A binder for this site on a gammaproteobacterial peptidoglycan lytic exotransglycosylase faces a mixed chemical problem. The mostly helical surface is rich in nonpolar side chains, which favor close burial, but among them lie glutamates, which are costly to cover without a polar partner.

Target sequence: MPENARIREQKQKYLRNKSYLHDVTLRAEPYMYWIAGQVKKRNMPMELVLLPIVESAFNPYATSGANAAGIWQIIPSTGRNYGLKQTHNYDARRDVVASTTAALNMMQRLNKCSTETGC

The starting design was a 93-residue minibinder: MSKLALIFTAKPSKELRKVLKKMKKKLKKFKYGMKAELEVKEDKNGNAVIKISIYDVDPTKKEFNKDFRELPSVINYLLSNFPMTLKTELEQN

Predicted structure:
Amino acid sequence: MPENARIREQKQKYLRNKSYLHDVTLRAEPYMYWIAGQVKKRNMPMELVLLPIVESAFNPYATSGANAAGIWQIIPSTGRNYGLKQTHNYDARRDVVASTTAALNMMQRLNKCSTETGC
Amino acid sequence: MSKLALIFTAKPSKELRKVLKKMKKKLKKFKYGMKAELEVKEDKNGNAVIKISIYDVDPTKKEFNKDFRELPSVINYLLSNFPMTLKTELEQN
């Protein structure tokens, strides 16, 4: 490859990363204070507010190959067990408010486990 | 005290070492609503094991987003540029 093409490719990757970072922050910003309140209410470690970054980059439309969905990457059976309605037109696992309630309730129930959501 | 641990496992390389040195310095500057540290060890198979620990998280700090936005940057850069696995653990004392 020519040296100029490599330099442009690296710059394009960096620019995409900046746009990606901006999008993550924008998606998280409306909910961060409320999520923190939900964590505090349950007397859980505040570090849990950061978990959606790792699970989904705070993207409510994220879907894994194992059909985990939403910012908390909840699988269908867990979602139903914790009250997340799932129909052909609506998937509450992608509802940030409902899925946060479900995810924190599940993690609180599984408090002995050292693993994250999906333990 | 609790910590969120991001544990990456990868083959070692000069490029990875240079990136981790820069990231360690960047993470040491976190002060606006979380603290972070980066450790590198080697497992018995010769793989680099990179542990980023995040703690003292306080989203109510006015400038929280200054540190918050850097975490996705670090994670995305590592996963996009190096073959590696990622595991998360919540460590409690």

All structures and binding changes described here came from computation, with no laboratory measurement. Each mutant was made from the best design so far, called the parent, and compared with it.

At the start, the binder's second helix laid F64, F68 and P72 across a patch that included target V24, M32, L50 and I53. Binder strands reached target P45, L48 and V54, while the loop backbone at binder D56 and V57 hydrogen-bonded to target E47.

The first mutant combined L to T at position 6 with R to M at position 69, and its evaluation suggested much poorer binding. Binder L6, on the first strand, had rested against target V54, which the smaller, more polar threonine only grazed. In the second helix, M69 settled against target T25, which arginine had hardly reached. Binder S2 also lost its hydrogen bond to target E47, and the pair could not show which replacement was responsible.

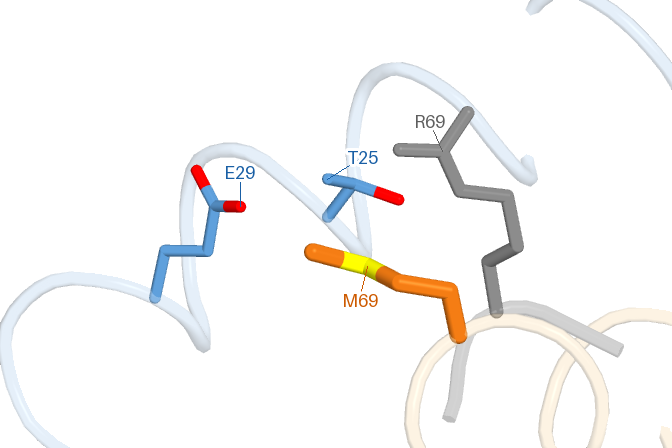
R to M at position 69 near target T25 and E29, with the old side chain gray, the new one orange and target residues blue. In every panel, a dashed line is a polar contact in that particular model; some don't hold up in repeat predictions, and the text doesn't count them.

Under L to Y at position 71 and P to A at position 72, predicted affinity fell steeply. Binder L71 had brushed target L50 and I53, and P72 had sat against target V24 and I53. The mutant could not be placed reliably, so its contacts were unknown. Tyrosine may have been too bulky here, or alanine a poor substitute for the proline ring.

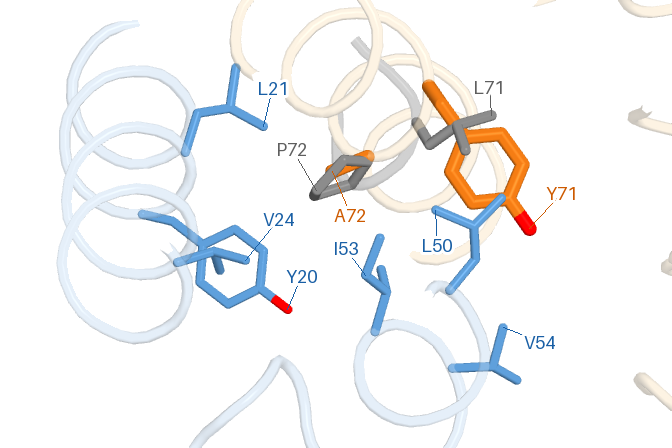
L to Y at position 71 and P to A at position 72, overlaid on the parent's pose near target Y20, L21, V24, L50, I53 and V54.

With P to F at position 72 and S to I at position 73, the mutant's modelled affinity decreased sharply. Both replacements enlarged the helix face, where proline had met target V24 and I53 and serine had skimmed target L21. No dependable binding arrangement emerged, possibly because the added bulk did not fit.

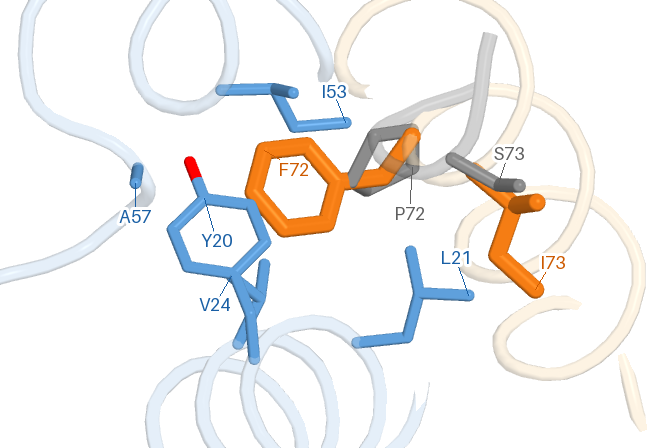
P to F at position 72 and S to I at position 73, overlaid on the parent's pose near target Y20, L21, V24, I53 and A57.

For E to T at position 89 and L to H at position 90, predicted affinity was diminished versus the parent. On the fourth strand, position 89 had no lasting target contact in either form. H90 kept leucine's contact with target P45 but traded target L48 for a hydrogen bond to target E47. Meanwhile, binder D56 and V57 lost their backbone bonds to that glutamate. The exchange may have been a poor one, even with a new salt bridge from binder R69 to target E29.

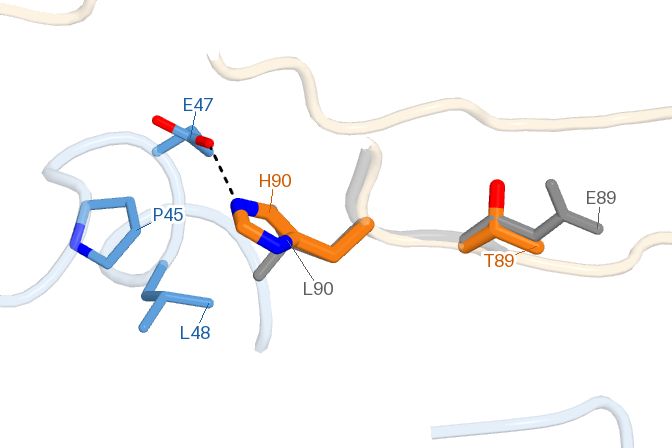
E to T at position 89 and L to H at position 90 near target P45, E47 and L48, with the parent overlaid on the new pose.

The computed verdict on R to M at position 69 with E to V at position 89 was a probable gain in affinity. Methionine again lay against target T25, where its flexible, uncharged chain plausibly suited the threonine's methyl group better than arginine had. V89 stayed clear of the target, though valine's preference for strands might have helped the fold. Neither could take sole credit, but the result pointed to T6 as the likelier liability in the first mutant. Both replacements were carried into the new parent.

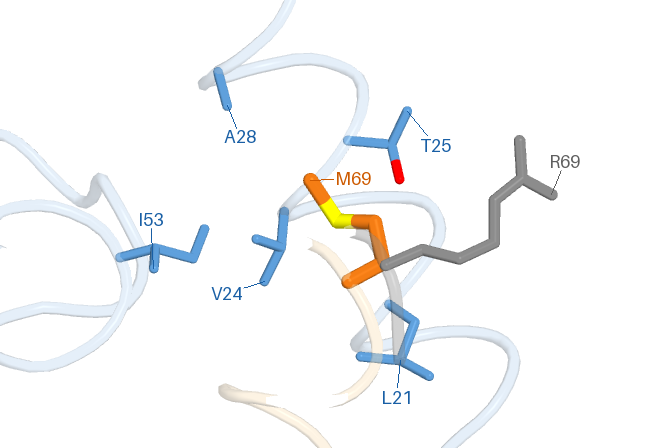
R to M at position 69 near target L21, V24, T25, A28 and I53.

The mutant with L to F at position 6 and F to V at position 68 was predicted to be strongly affinity-lowering. F6 still met target V54, as leucine had. Binder F68, however, had spanned target M32, L50 and I53, and valine reached only L50. The short side chain probably left this nonpolar patch underfilled.

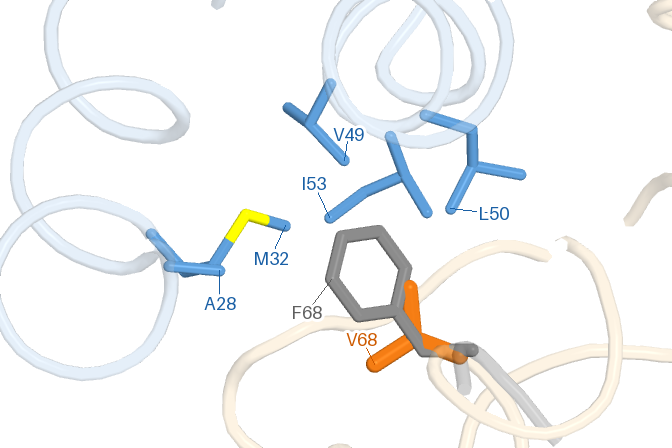
F to V at position 68 near target A28, M32, V49, L50 and I53.

Modelling N to I at position 76 and N to W at position 81 suggested far weaker binding. Binder N76 had hydrogen-bonded to target N17 and leaned on target Y20, while N81 lay just within reach of target K13. The mutant's placement was uncertain. Isoleucine could not supply that hydrogen bond, and large nonpolar groups may have suited this polar edge poorly.

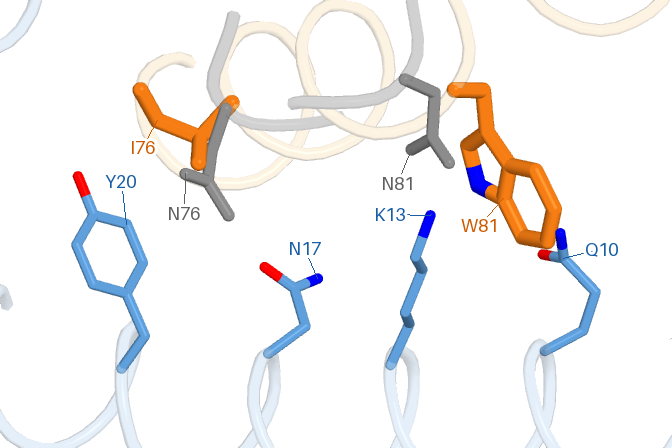
N to I at position 76 and N to W at position 81, overlaid on the parent's pose near target Q10, K13, N17 and Y20.

Under F to M at position 68 and P to L at position 72, computed affinity went down. L72 kept proline's contacts with target V24 and I53 and added target L21. M68 held only target I53, giving up M32 and L50, and binder L71, S73 and I75 lost contacts too. Extra reach at one position apparently did not offset looser packing along the helix.

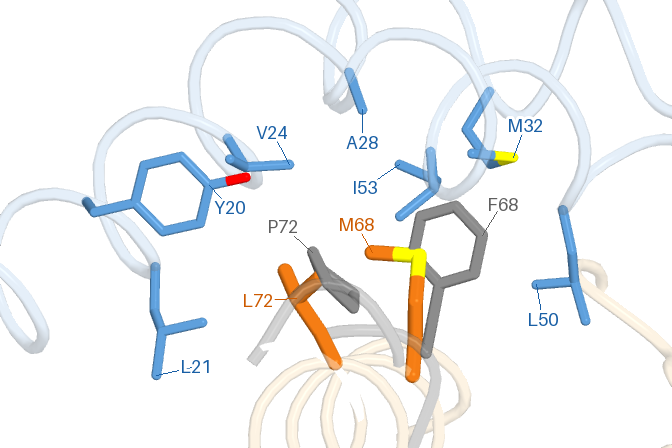
F to M at position 68 and P to L at position 72 near target Y20, L21, V24, A28, M32, L50 and I53.

With L to Y at position 6 and Q to Y at position 92, expected affinity decreased. Y6 preserved the contact with target V54, and Y92 pressed against target P45, which glutamine had only brushed. Yet binder V57 lost its backbone bond to target E47, and binder V57 and L71 both left target L50. The larger rings may have disturbed the neighboring fit.

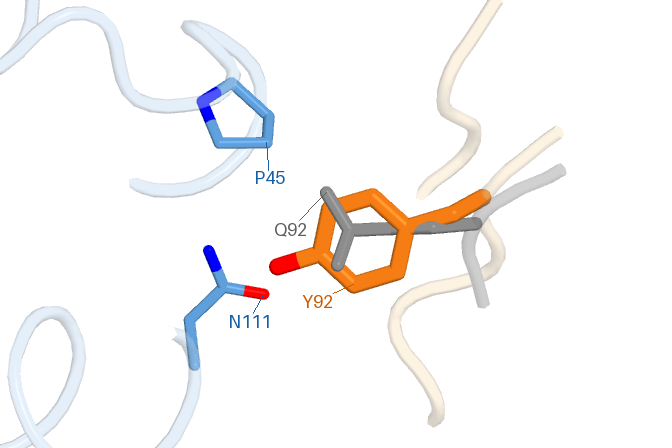
Q to Y at position 92 near target P45 and N111.

F to M at position 68 with N to H at position 76 left predicted affinity below the parent's. Methionine retained target M32 and I53 this time but again missed L50, suggesting that it covered the patch less well than a flat ring. H76 stayed against target Y20 without asparagine's hydrogen bond to target N17. Either loss could have mattered.

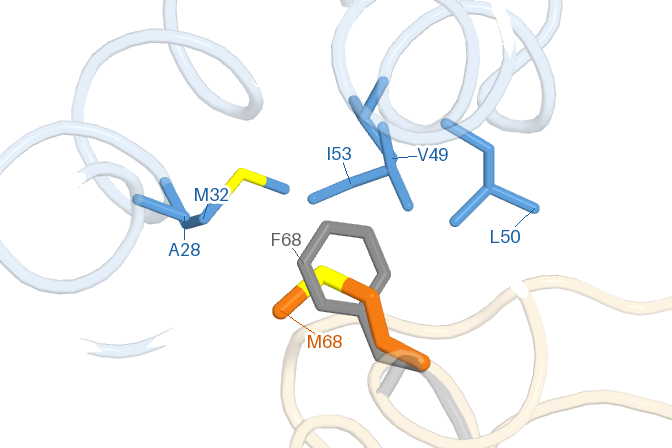
F to M at position 68 near target A28, M32, V49, L50 and I53.

The computed reading of F to E at position 64 and S to A at position 73 was a probable large loss in affinity. In the parent, F64 covered target M32 and S73 met target L21. No trustworthy complex was obtained for the mutant. Putting a charge against methionine seemed the harsher change, though it was not tested alone.

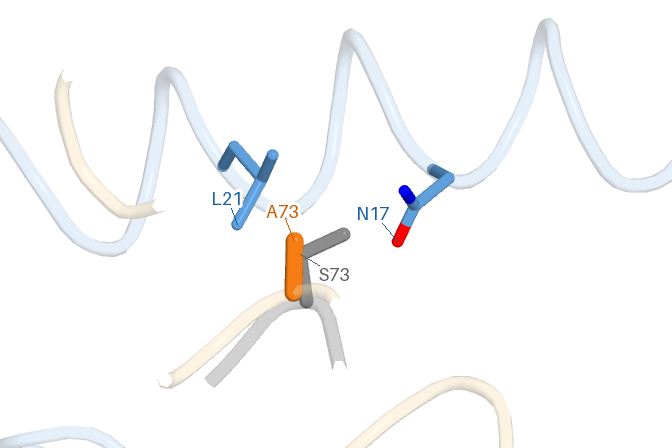
S to A at position 73, overlaid on the parent's pose near target N17 and L21.

The mutant with L to H at position 4 and D to E at position 56 was classed as strongly affinity-lowering in the prediction. Binder L4 had nestled against target L50 and L51, and the D56 backbone had bonded to target E47. The new binding geometry was unresolved. Histidine may have been too polar for the leucines, or the longer acid may have unsettled the loop.

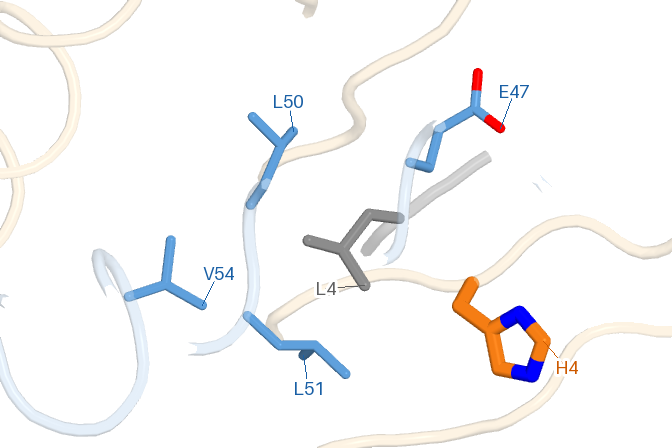
L to H at position 4, overlaid on the parent's pose near target E47, L50, L51 and V54.

Evaluating L to K at position 86 and E to Q at position 91 suggested better binding. Both lay on the fourth strand, and neither original residue had engaged the target steadily. K86 formed a salt bridge with target E55 and a hydrogen bond to the backbone of target V54, while Q91 remained out of contact. Lysine offered the more direct explanation, although removing an acid might also have helped. This mutant became the parent, with both replacements retained.

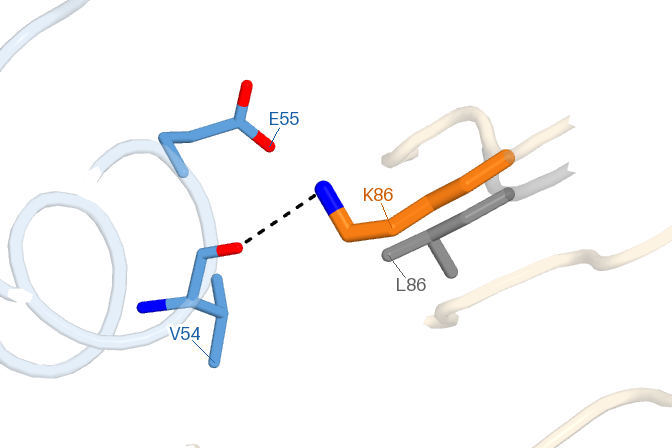
L to K at position 86 near target V54 and E55.

Under P to A at position 72 and N to H at position 76, modelled affinity dropped steeply. Alanine kept target I53 but lost the contact proline had with target L21 in this parent. Histidine, like asparagine, rested on target Y20. The binder shifted, drawing its L4 off target L50 and L51, so these helix positions may have helped set the overall alignment.

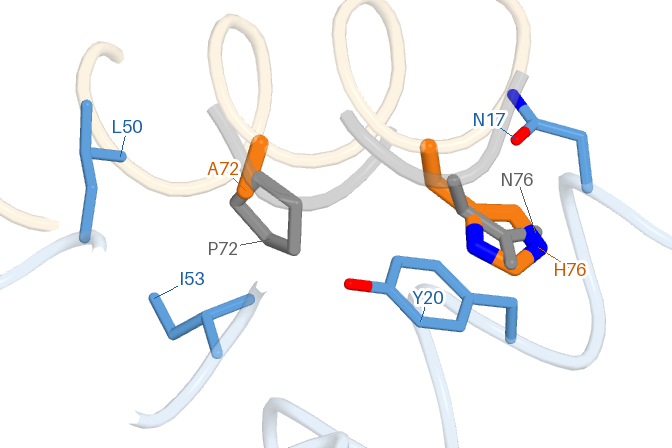
P to A at position 72 and N to H at position 76 near target N17, Y20, L50 and I53, with the parent overlaid on the new pose.

With D to E at position 67 and L to E at position 79, predicted affinity was roughly maintained. Neither helix position held the target before or after, which probably explained the tolerance. The salt bridge from binder K86 to target E55 disappeared without a clear penalty, a caution against crediting it too heavily. The parent was kept.

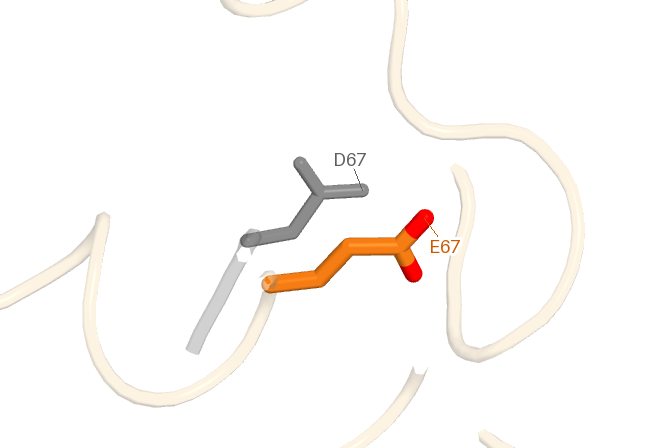
D to E at position 67, with no target residue close enough to be drawn.

For D to G at position 56 and N to H at position 76, expected affinity was greatly diminished. Glycine preserved the backbone bond to target E47, and H76 touched target N17 as well as Y20. However, the binder moved, separating its V57 and L71 from target L50 and its M69 from target T25. A more flexible loop or a bulkier helix residue could have caused the shift.

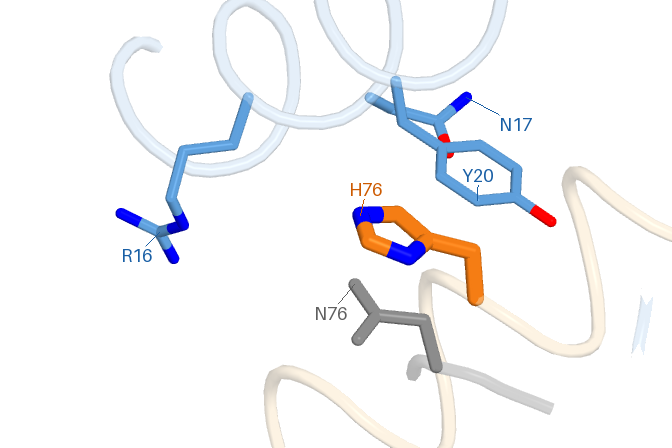
N to H at position 76 near target R16, N17 and Y20.

The prediction for P to L at position 59 and N to I at position 65 was a probable large loss in affinity. Binder P59 had fitted against target A36 and M46, while N65 only skirted target M32. The mutant found no convincing placement, leaving the cause open, though removing proline may have loosened the loop.

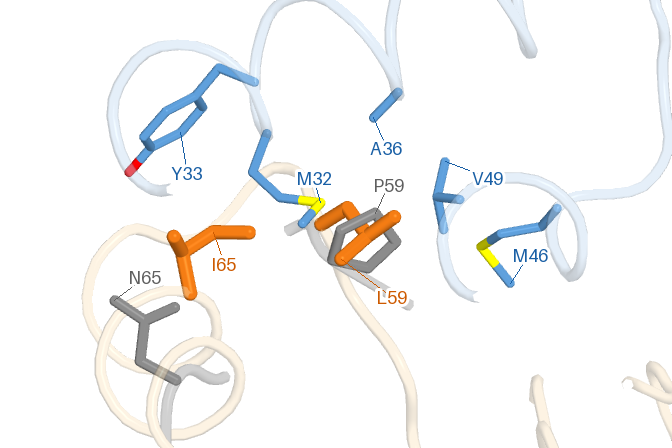
P to L at position 59 and N to I at position 65, overlaid on the parent's pose near target M32, Y33, A36, M46 and V49.

The best design overall carried R to M at position 69, L to K at position 86, E to V at position 89 and E to Q at position 91. Its interface was modelled with confidence, and its predicted binding was far better than the starting design's.

Final sequence: MSKLALIFTAKPSKELRKVLKKMKKKLKKFKYGMKAELEVKEDKNGNAVIKISIYDVDPTKKEFNKDFMELPSVINYLLSNFPMTKKTVLQQN

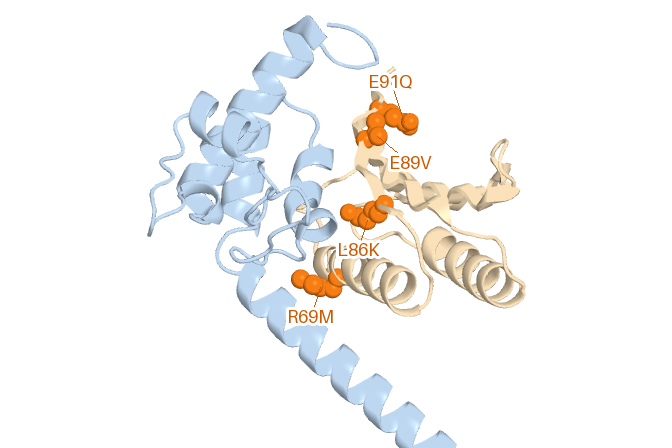
The whole final complex, with the target pale blue, the binder pale orange and side chains that differ from the start as orange spheres.

Because replacements came in pairs, preferences at single positions remained inferences. The predictions favored a nonpolar helix face, with aromatic binder F64 and F68 over target M32, L50 and I53, flexible M69 against target T25, and compact P72 beside target L21 and I53. They also favored binder leucines at positions 4, 6 and 90 against target L50, L51, V54 and L48, and a loop that kept P59 and presented the D56 and V57 backbone to target E47. At the margins, they favored a small amide at binder position 76 and a lysine at 86 within reach of target E55.

The changes to avoid, by these predictions, were losing the ring at binder position 68, replacing either interface proline, putting polar groups against the nonpolar patch, and adding bulk where the fit already seemed close.